# Substitutions in a nanobody against a bacterial RyR domain-containing protein

The target, a bacterial RyR domain-containing protein: MAGNSLYEGIPNELLQCVEELAKHVHDMWAEEKKRQGWSYGLHRDDTKKTSPCLIPYEDLPDYEKDYDRVTAVETIKFLINNGYTITKK

The starting nanobody, numbered sequentially along its chain: DVQLVESGGGLVQPGGSLRLSCAASESDIIDYIMAWYRQGPGEQRELVAVITRFGIKLYADSVKGRFTISRDNAKNMVYLLMSNLRPEDTAVYYCNRGRAGPWGQGTQVTVSS

All structures and outcomes described here were computed, and none was measured in an experiment.

## Gly98Val

The first mutant replaced Gly98 in the nanobody's CDR3 with valine. The starting design had no reliable placement on the target, so the glycine had no known partners. The Gly98Val variant was predicted to bind the target worse. Its placement was also uncertain, leaving no contacts to explain the drop.

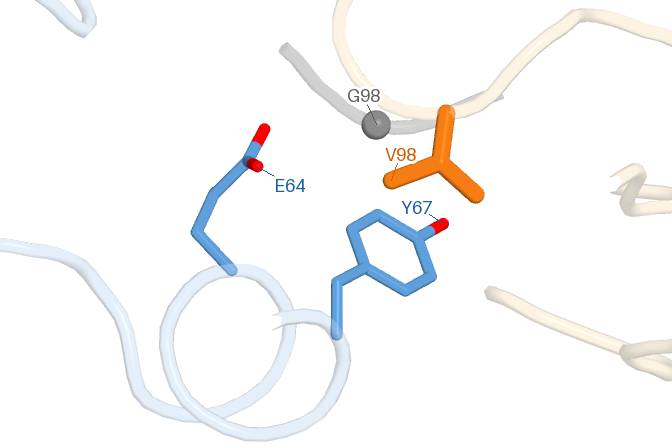
Gly98Val near the target's Glu64 and Tyr67, with the old residue in gray, the new one in orange and target residues in blue. In every panel, a dashed line is a polar contact in that particular model; the description keeps to bonds found in a majority of the models.

## Ala100Asp

Ala100, also in CDR3 and without known contacts, became aspartate. Against the starting design, predicted binding came out a tie. The added negative charge did not settle the nanobody onto a site.

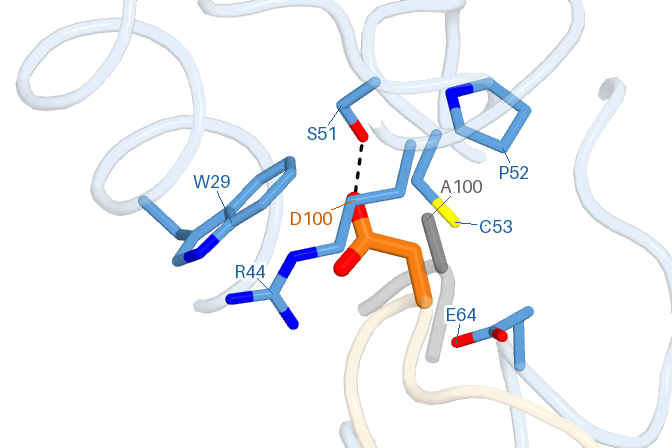
Ala100Asp with the target's Trp29, Arg44, Pro52, Cys53 and Glu64.

## Arg53Leu/Ile56Phe/Asn96Trp

Hydrophobic side chains replaced Arg53 and Ile56 in CDR2 and Asn96 in CDR3, none of which had a defined partner. The predictions suggested that this variant bound less strongly than the starting design. The extra greasy surface produced no dependable interface.

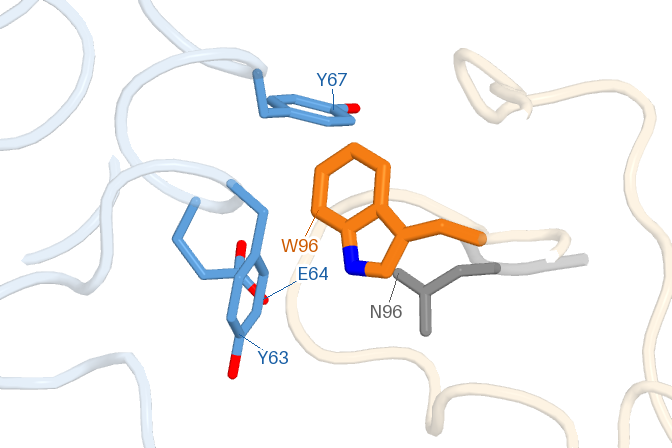
Asn96Trp with the target's Tyr63, Glu64 and Tyr67.

## Ile33Trp/Phe54Trp/Arg99Ser

This mutant put tryptophans in CDR1 and CDR2 and a small serine in CDR3, again at positions with no established contacts. The substitutions appeared to leave predicted affinity lower. The binding mode stayed unresolved, and no single change could be blamed.

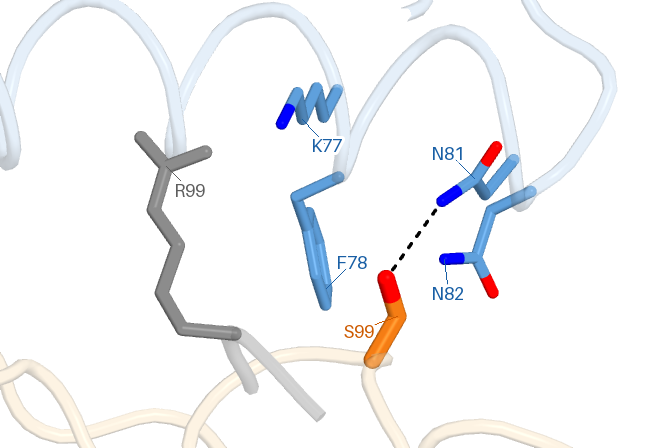
Arg99Ser with the target's Lys77, Phe78, Asn81 and Asn82, the old binder laid onto the new pose.

## Tyr59Arg

Tyr59, at the end of CDR2 and with no assigned partner, became a positively charged arginine. The Tyr59Arg variant was expected to bind about as well as the starting design. It too lacked a convincing position on the target.

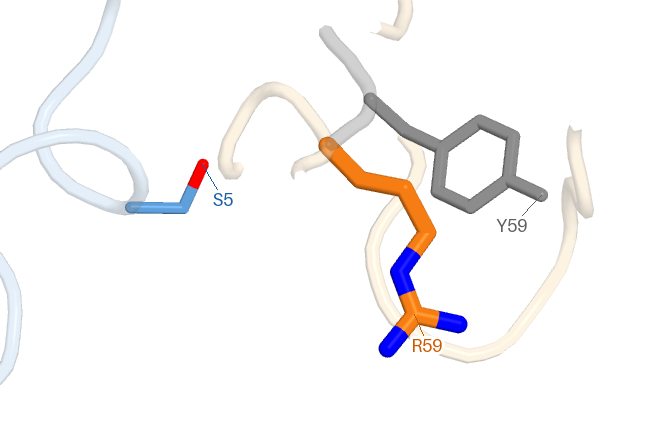
Tyr59Arg beside the target's Ser5.

## Thr52Arg/Ile56Tyr/Ala100Thr

Thr52 and Ile56 in CDR2 grew larger, and Ala100 in CDR3 gained a hydroxyl group. None had known contacts. In predicted binding, the advantage went to the starting design. No trustworthy complex emerged to show why.

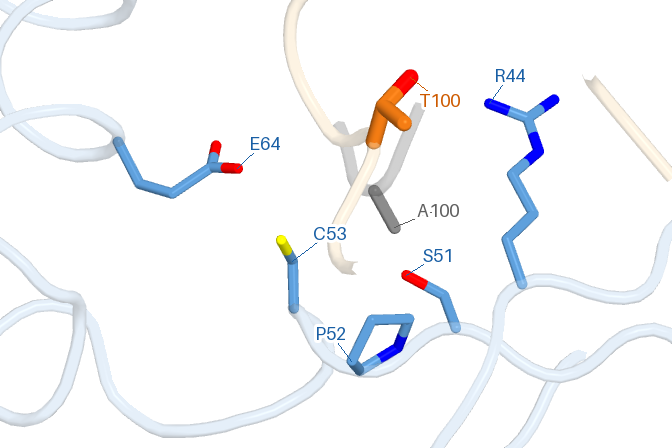
Ala100Thr with the target's Arg44, Pro52, Cys53 and Glu64.

## Leu58Tyr/Arg99Lys/Ala100Asp

Next came a tyrosine for Leu58 in CDR2, with lysine and aspartate for Arg99 and Ala100 in CDR3. The old residues had no defined partners. In the model, this variant seemed to bind more strongly than the starting design, and it became the best design so far.

The nanobody now had a well-defined position. Its Tyr58 rested against the target's Leu6 and Val70. Its Lys99 lay along the target's Trp29, formed a hydrogen bond with His26 and a salt bridge with Asp68, and made backbone hydrogen bonds to Arg44 and Glu64. Its Asp100 touched the target's Pro52 and Cys53, with a backbone hydrogen bond to Glu64.

Lysine plausibly suited this pocket because its carbon chain could cover an aromatic ring while its charged tip reached polar partners. Ala100Asp alone had been neutral, so the gain probably required at least one of the other substitutions.

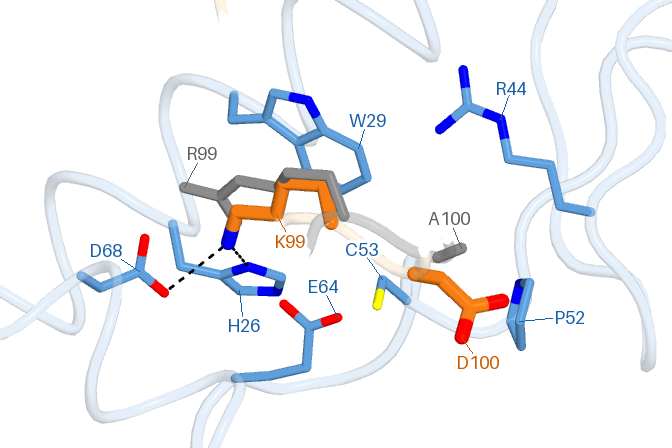
Arg99Lys and Ala100Asp among the target's His26, Trp29, Arg44, Cys53, Glu64 and Asp68.

## Tyr58Phe/Lys99Arg/Asp100Ala

This mutant removed the hydroxyl from Tyr58, which touched the target's Leu6 and Val70. It also reverted Lys99 and Asp100, which sat by the target's Asp68 and Cys53, respectively. Computed affinity appeared to fall, and the placement became uncertain again. Evidently an aromatic ring at nanobody position 58 and a positive charge at 99 were not sufficient.

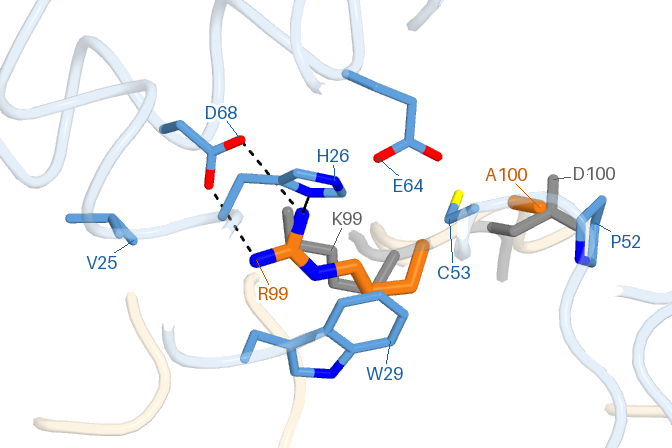
Lys99Arg and Asp100Ala with the target's His26, Trp29, Cys53, Glu64 and Asp68.

## Tyr32Lys/Ile56Lys/Arg97Lys

Lysines went into all three loops. Tyr32 had hydrogen-bonded to the target's Arg44, Ile56 had leaned on its Glu74, and Arg97 had sat close to the like-charged Arg44. The variant was predicted to bind about as well as the best design so far and was not kept.

None of the new lysines held a lasting contact, while the nanobody's Tyr58, Lys99 and Asp100 rearranged some of theirs. Relief from charge repulsion may have offset the lost interactions.

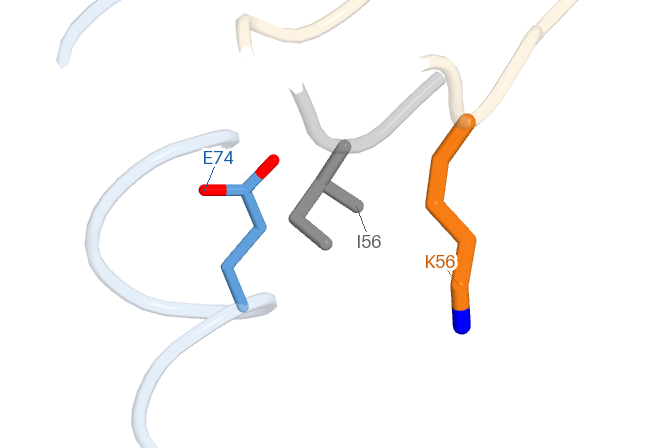
Ile56Lys near the target's Glu74.

## Lys99Leu

Leucine replaced the CDR3 lysine that engaged the target's His26, Trp29 and Asp68. Predicted binding favored the best design so far by a wide margin. The mutant had no reliable placement, probably because leucine could supply neither the salt bridge nor the side-chain hydrogen bond.

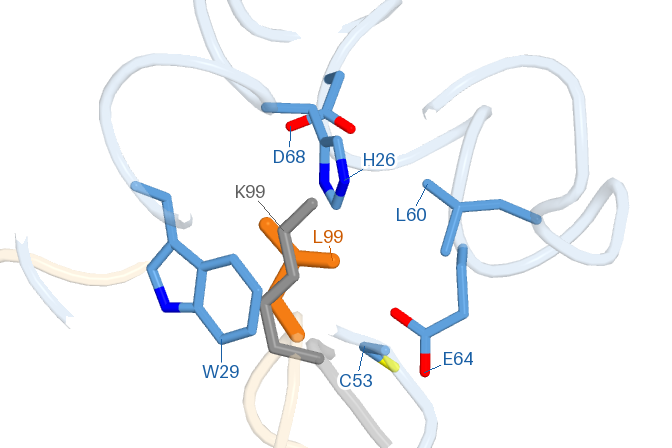
Lys99Leu with the target's His26, Trp29, Glu64 and Asp68.

## Thr52Met/Asn96Phe/Asp100Ala

Three polar residues became nonpolar. Thr52 had grazed the target's Val70 and Glu74, Asn96 had hydrogen-bonded to its Tyr67, and Asp100 had met its Pro52, Cys53 and Glu64. This variant seemed, by prediction, to bind less strongly than the best design so far. The defined binding mode disappeared, perhaps through lost polar interactions or crowding by the larger side chains.

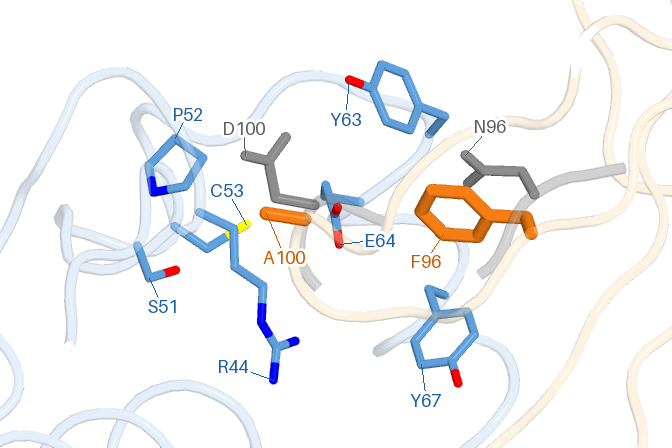
Asp100Ala and Asn96Phe with the target's Arg44, Pro52, Cys53, Glu64 and Tyr67.

## Ile56Phe/Tyr58Gly/Tyr59Gly/Asp100Tyr

This mutant redistributed aromatic rings across CDR2 and CDR3. Ile56 had touched the target's Glu74, Tyr58 its Leu6 and Val70, and Asp100 its Pro52 and Cys53, while Tyr59 had made a backbone hydrogen bond to its Ser5. The changes appeared to lower modelled affinity.

Phe56 and Gly58 found no stable partners, Gly59 only brushed the target's Met1, and Tyr100 only brushed its Arg44. The new rings apparently failed to replace the contacts given up.

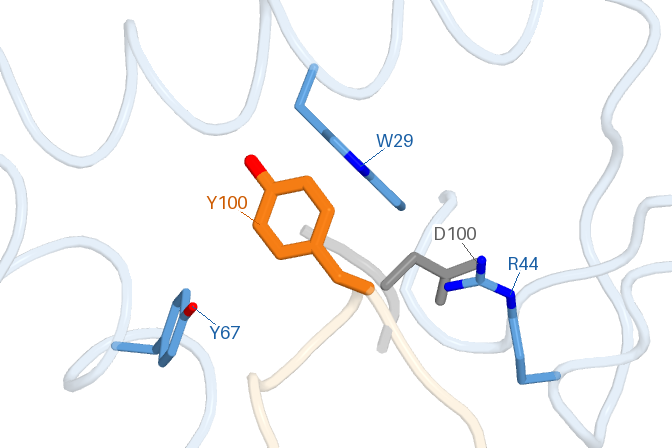
Asp100Tyr with the target's Trp29, Arg44 and Tyr67, the old binder laid onto the new pose.

## Lys99Met

Methionine, unbranched and flexible like lysine, replaced Lys99 beside the target's His26, Trp29 and Asp68. The Lys99Met variant was predicted to bind far worse, and it lost its defined placement. Together with Lys99Leu, this suggested that the pocket needed the charged amino group and that a similar shape could not stand in for it.

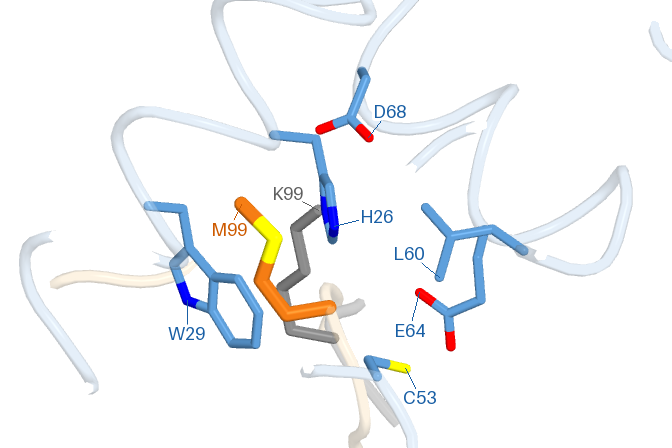
Lys99Met with the target's His26, Trp29, Glu64 and Asp68.

## Tyr32Asn/Ile33Val/Phe54Leu/Gly98Ile

Three side chains shrank and a CDR3 glycine became isoleucine. Tyr32 had hydrogen-bonded to the target's Arg44, Ile33 had rested on its Tyr67, and Gly98 had skimmed its Glu64 and Tyr67. Phe54 had no consistent partner. In computed binding, the best design so far held a large advantage.

The mutant could not be placed with confidence. As Gly98Val had also fared worse, a branched side chain next to Lys99 may have crowded or stiffened the loop, though the other substitutions could have contributed.

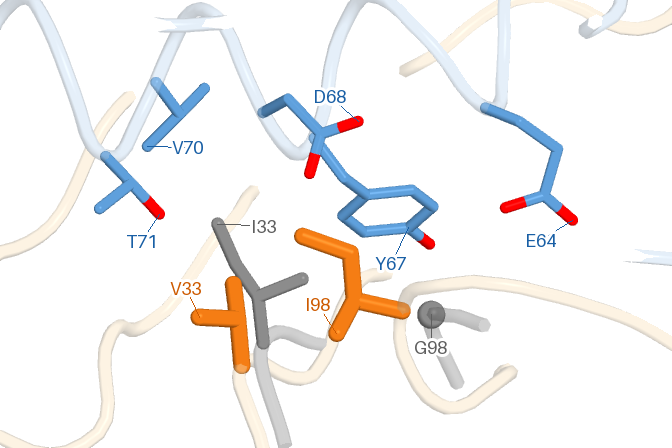
Ile33Val and Gly98Ile with the target's Glu64, Tyr67, Asp68, Val70 and Thr71.

## Val50Gly

Val50 in CDR2, which pressed against the target's Val70, lost its side chain. The predictions indicated that Val50Gly bound far more strongly than the best design so far, and it was carried forward.

Gly50 made no steady contact itself, but the nanobody's Tyr59 and Asp61 gained backbone-to-backbone hydrogen bonds with the target's Ser5 and Gly3, respectively. Framework Leu47 moved from the target's Ala2 to Asn4, and Lys99 gave up its backbone bonds to the target's Arg44 and Glu64. The valine may have acted as a wedge, keeping the nanobody from settling against the target's N-terminal segment.

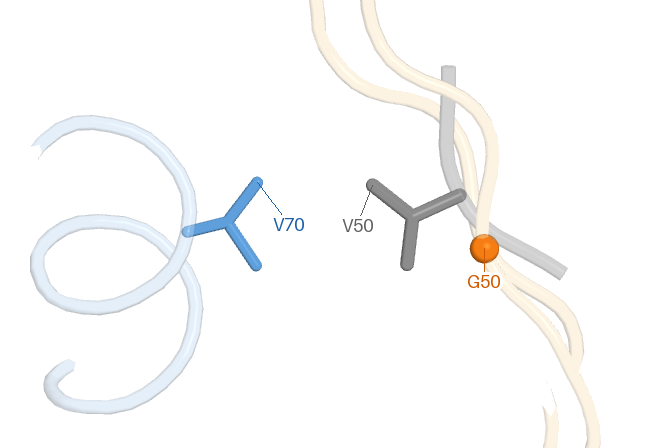
Val50Gly beside the target's Val70.

## Lys57Leu

Lys57 in CDR2, in only glancing contact with the target's Ser5, became leucine. Predicted affinity seemed to stay where it was, and the substitution was not kept.

Leucine grazed the same serine. The nanobody's Thr52 and Phe54 picked up contacts with the target's Val70 and Glu74, while Asp100 lost one with its Arg44. Side chain 57 was probably too peripheral to matter much.

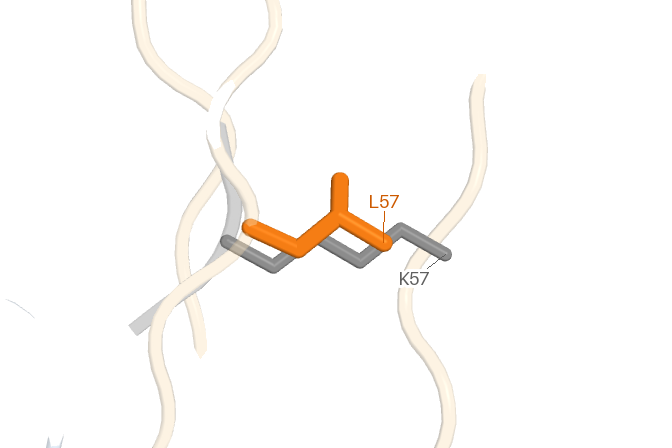
Lys57Leu, with no target residue close enough to be drawn.

## Arg53Pro/Phe54Pro/Ile56Asn/Gly101Ala

CDR2 received two prolines and an asparagine, and CDR3 an alanine. Phe54 and Ile56 had both lain against the target's Glu74, Gly101 had brushed its Glu64, and Arg53 had no lasting partner. The variant was predicted to bind far better and became the best design so far.

Asn56 now hydrogen-bonded to the target's Glu74. Pro54 only grazed that glutamate, Pro53 stayed free, and Ala101 lightly touched the target's Arg44. The whole nanobody shifted: Ile33 gained a backbone hydrogen bond to the target's Tyr67 and a contact with its Thr71, and framework Arg45 met its Tyr63. Meanwhile, Tyr37 let go of the target's Tyr67, and Asp1 lost a hydrogen bond to the backbone of its Asp46.

An amide probably suited the carboxylate better than hydrocarbon had, and the prolines may have stiffened the loop. No mutant separated these effects.

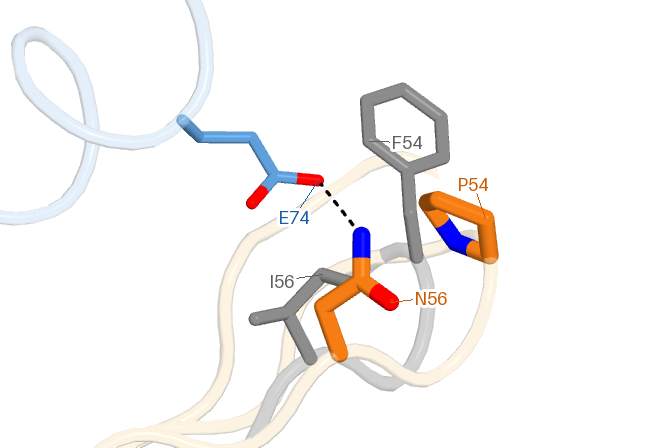
Ile56Asn and Phe54Pro beside the target's Glu74.

## Tyr58Arg/Arg97Lys/Pro102Asp

By now, Tyr58 in CDR2 covered the target's Leu6, Val70, Val73 and Glu74 and hydrogen-bonded to that glutamate. In CDR3, Arg97 just reached the target's Tyr67, and Pro102 its Arg44 and Asp46. With all three replaced, predicted binding strongly favored the best design so far.

Arg58 kept the same neighbors, formed a salt bridge with the target's Glu74 and bonded to the backbone of its Leu6 and Glu8, but came close to its positive Lys77. Lys97 held no contact, Asp102 touched the target's Arg44, and the nanobody's Lys99 and Asp100 traded some partners. Repulsion, a charge on a hydrophobic patch or a disturbed CDR3 could each have outweighed the new bonds.

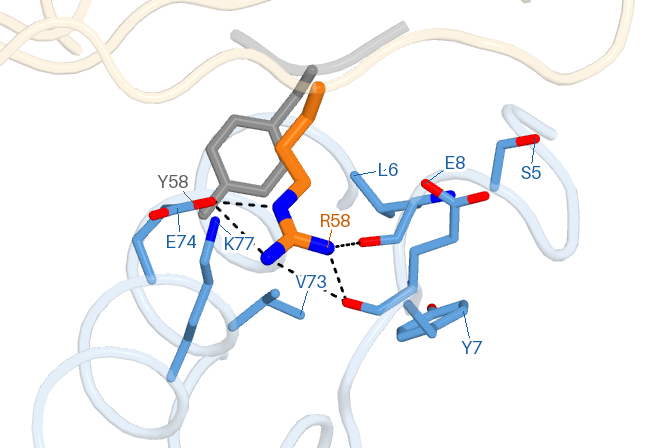
Tyr58Arg with the target's Leu6, Glu8, Val73, Glu74 and Lys77.

## What this target wants from a binder

The best design overall carried Val50Gly/Arg53Pro/Phe54Pro/Ile56Asn/Leu58Tyr/Arg99Lys/Ala100Asp/Gly101Ala. It was predicted to bind far better than the start, with a confidently modelled interface.

Its sequence: DVQLVESGGGLVQPGGSLRLSCAASESDIIDYIMAWYRQGPGEQRELVAGITPPGNKYYADSVKGRFTISRDNAKNMVYLLMSNLRPEDTAVYYCNRGKDAPWGQGTQVTVSS

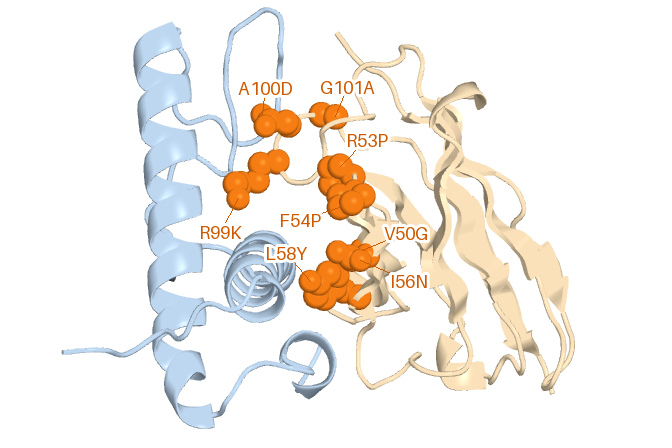
The final complex, with the target in pale blue, the nanobody in pale orange and side chains that differ from the start as orange spheres.

The predictions favored lysine at nanobody position 99, lying against the target's His26, Trp29 and Cys53 and paired with its Asp68. They also favored glycine at 50, apparently to allow a closer fit. Single substitutions supported both choices.

Other preferences came from combined changes and were less certain. Aspartate at 100 bonded to the target's Trp29 and formed salt bridges with its Lys33 and Arg44. Tyrosine at 58 covered the target's Leu6, Val70 and Val73 and, like asparagine at 56 in the proline-bearing CDR2, hydrogen-bonded to its Glu74.

Unchanged residues completed the interface. The nanobody's Ile33, Ala35 and Leu47 surrounded the target's Tyr67, and Tyr37, Arg45 and Trp103 met its Tyr63. Asp61 bonded to the target's N-terminal segment, and Lys64 paired with its Glu8.

The predictions argued most clearly against a nonpolar residue at 99 and against keeping valine at 50. More tentatively, they disfavored branched side chains at 98 and arginine or glycine in place of Tyr58.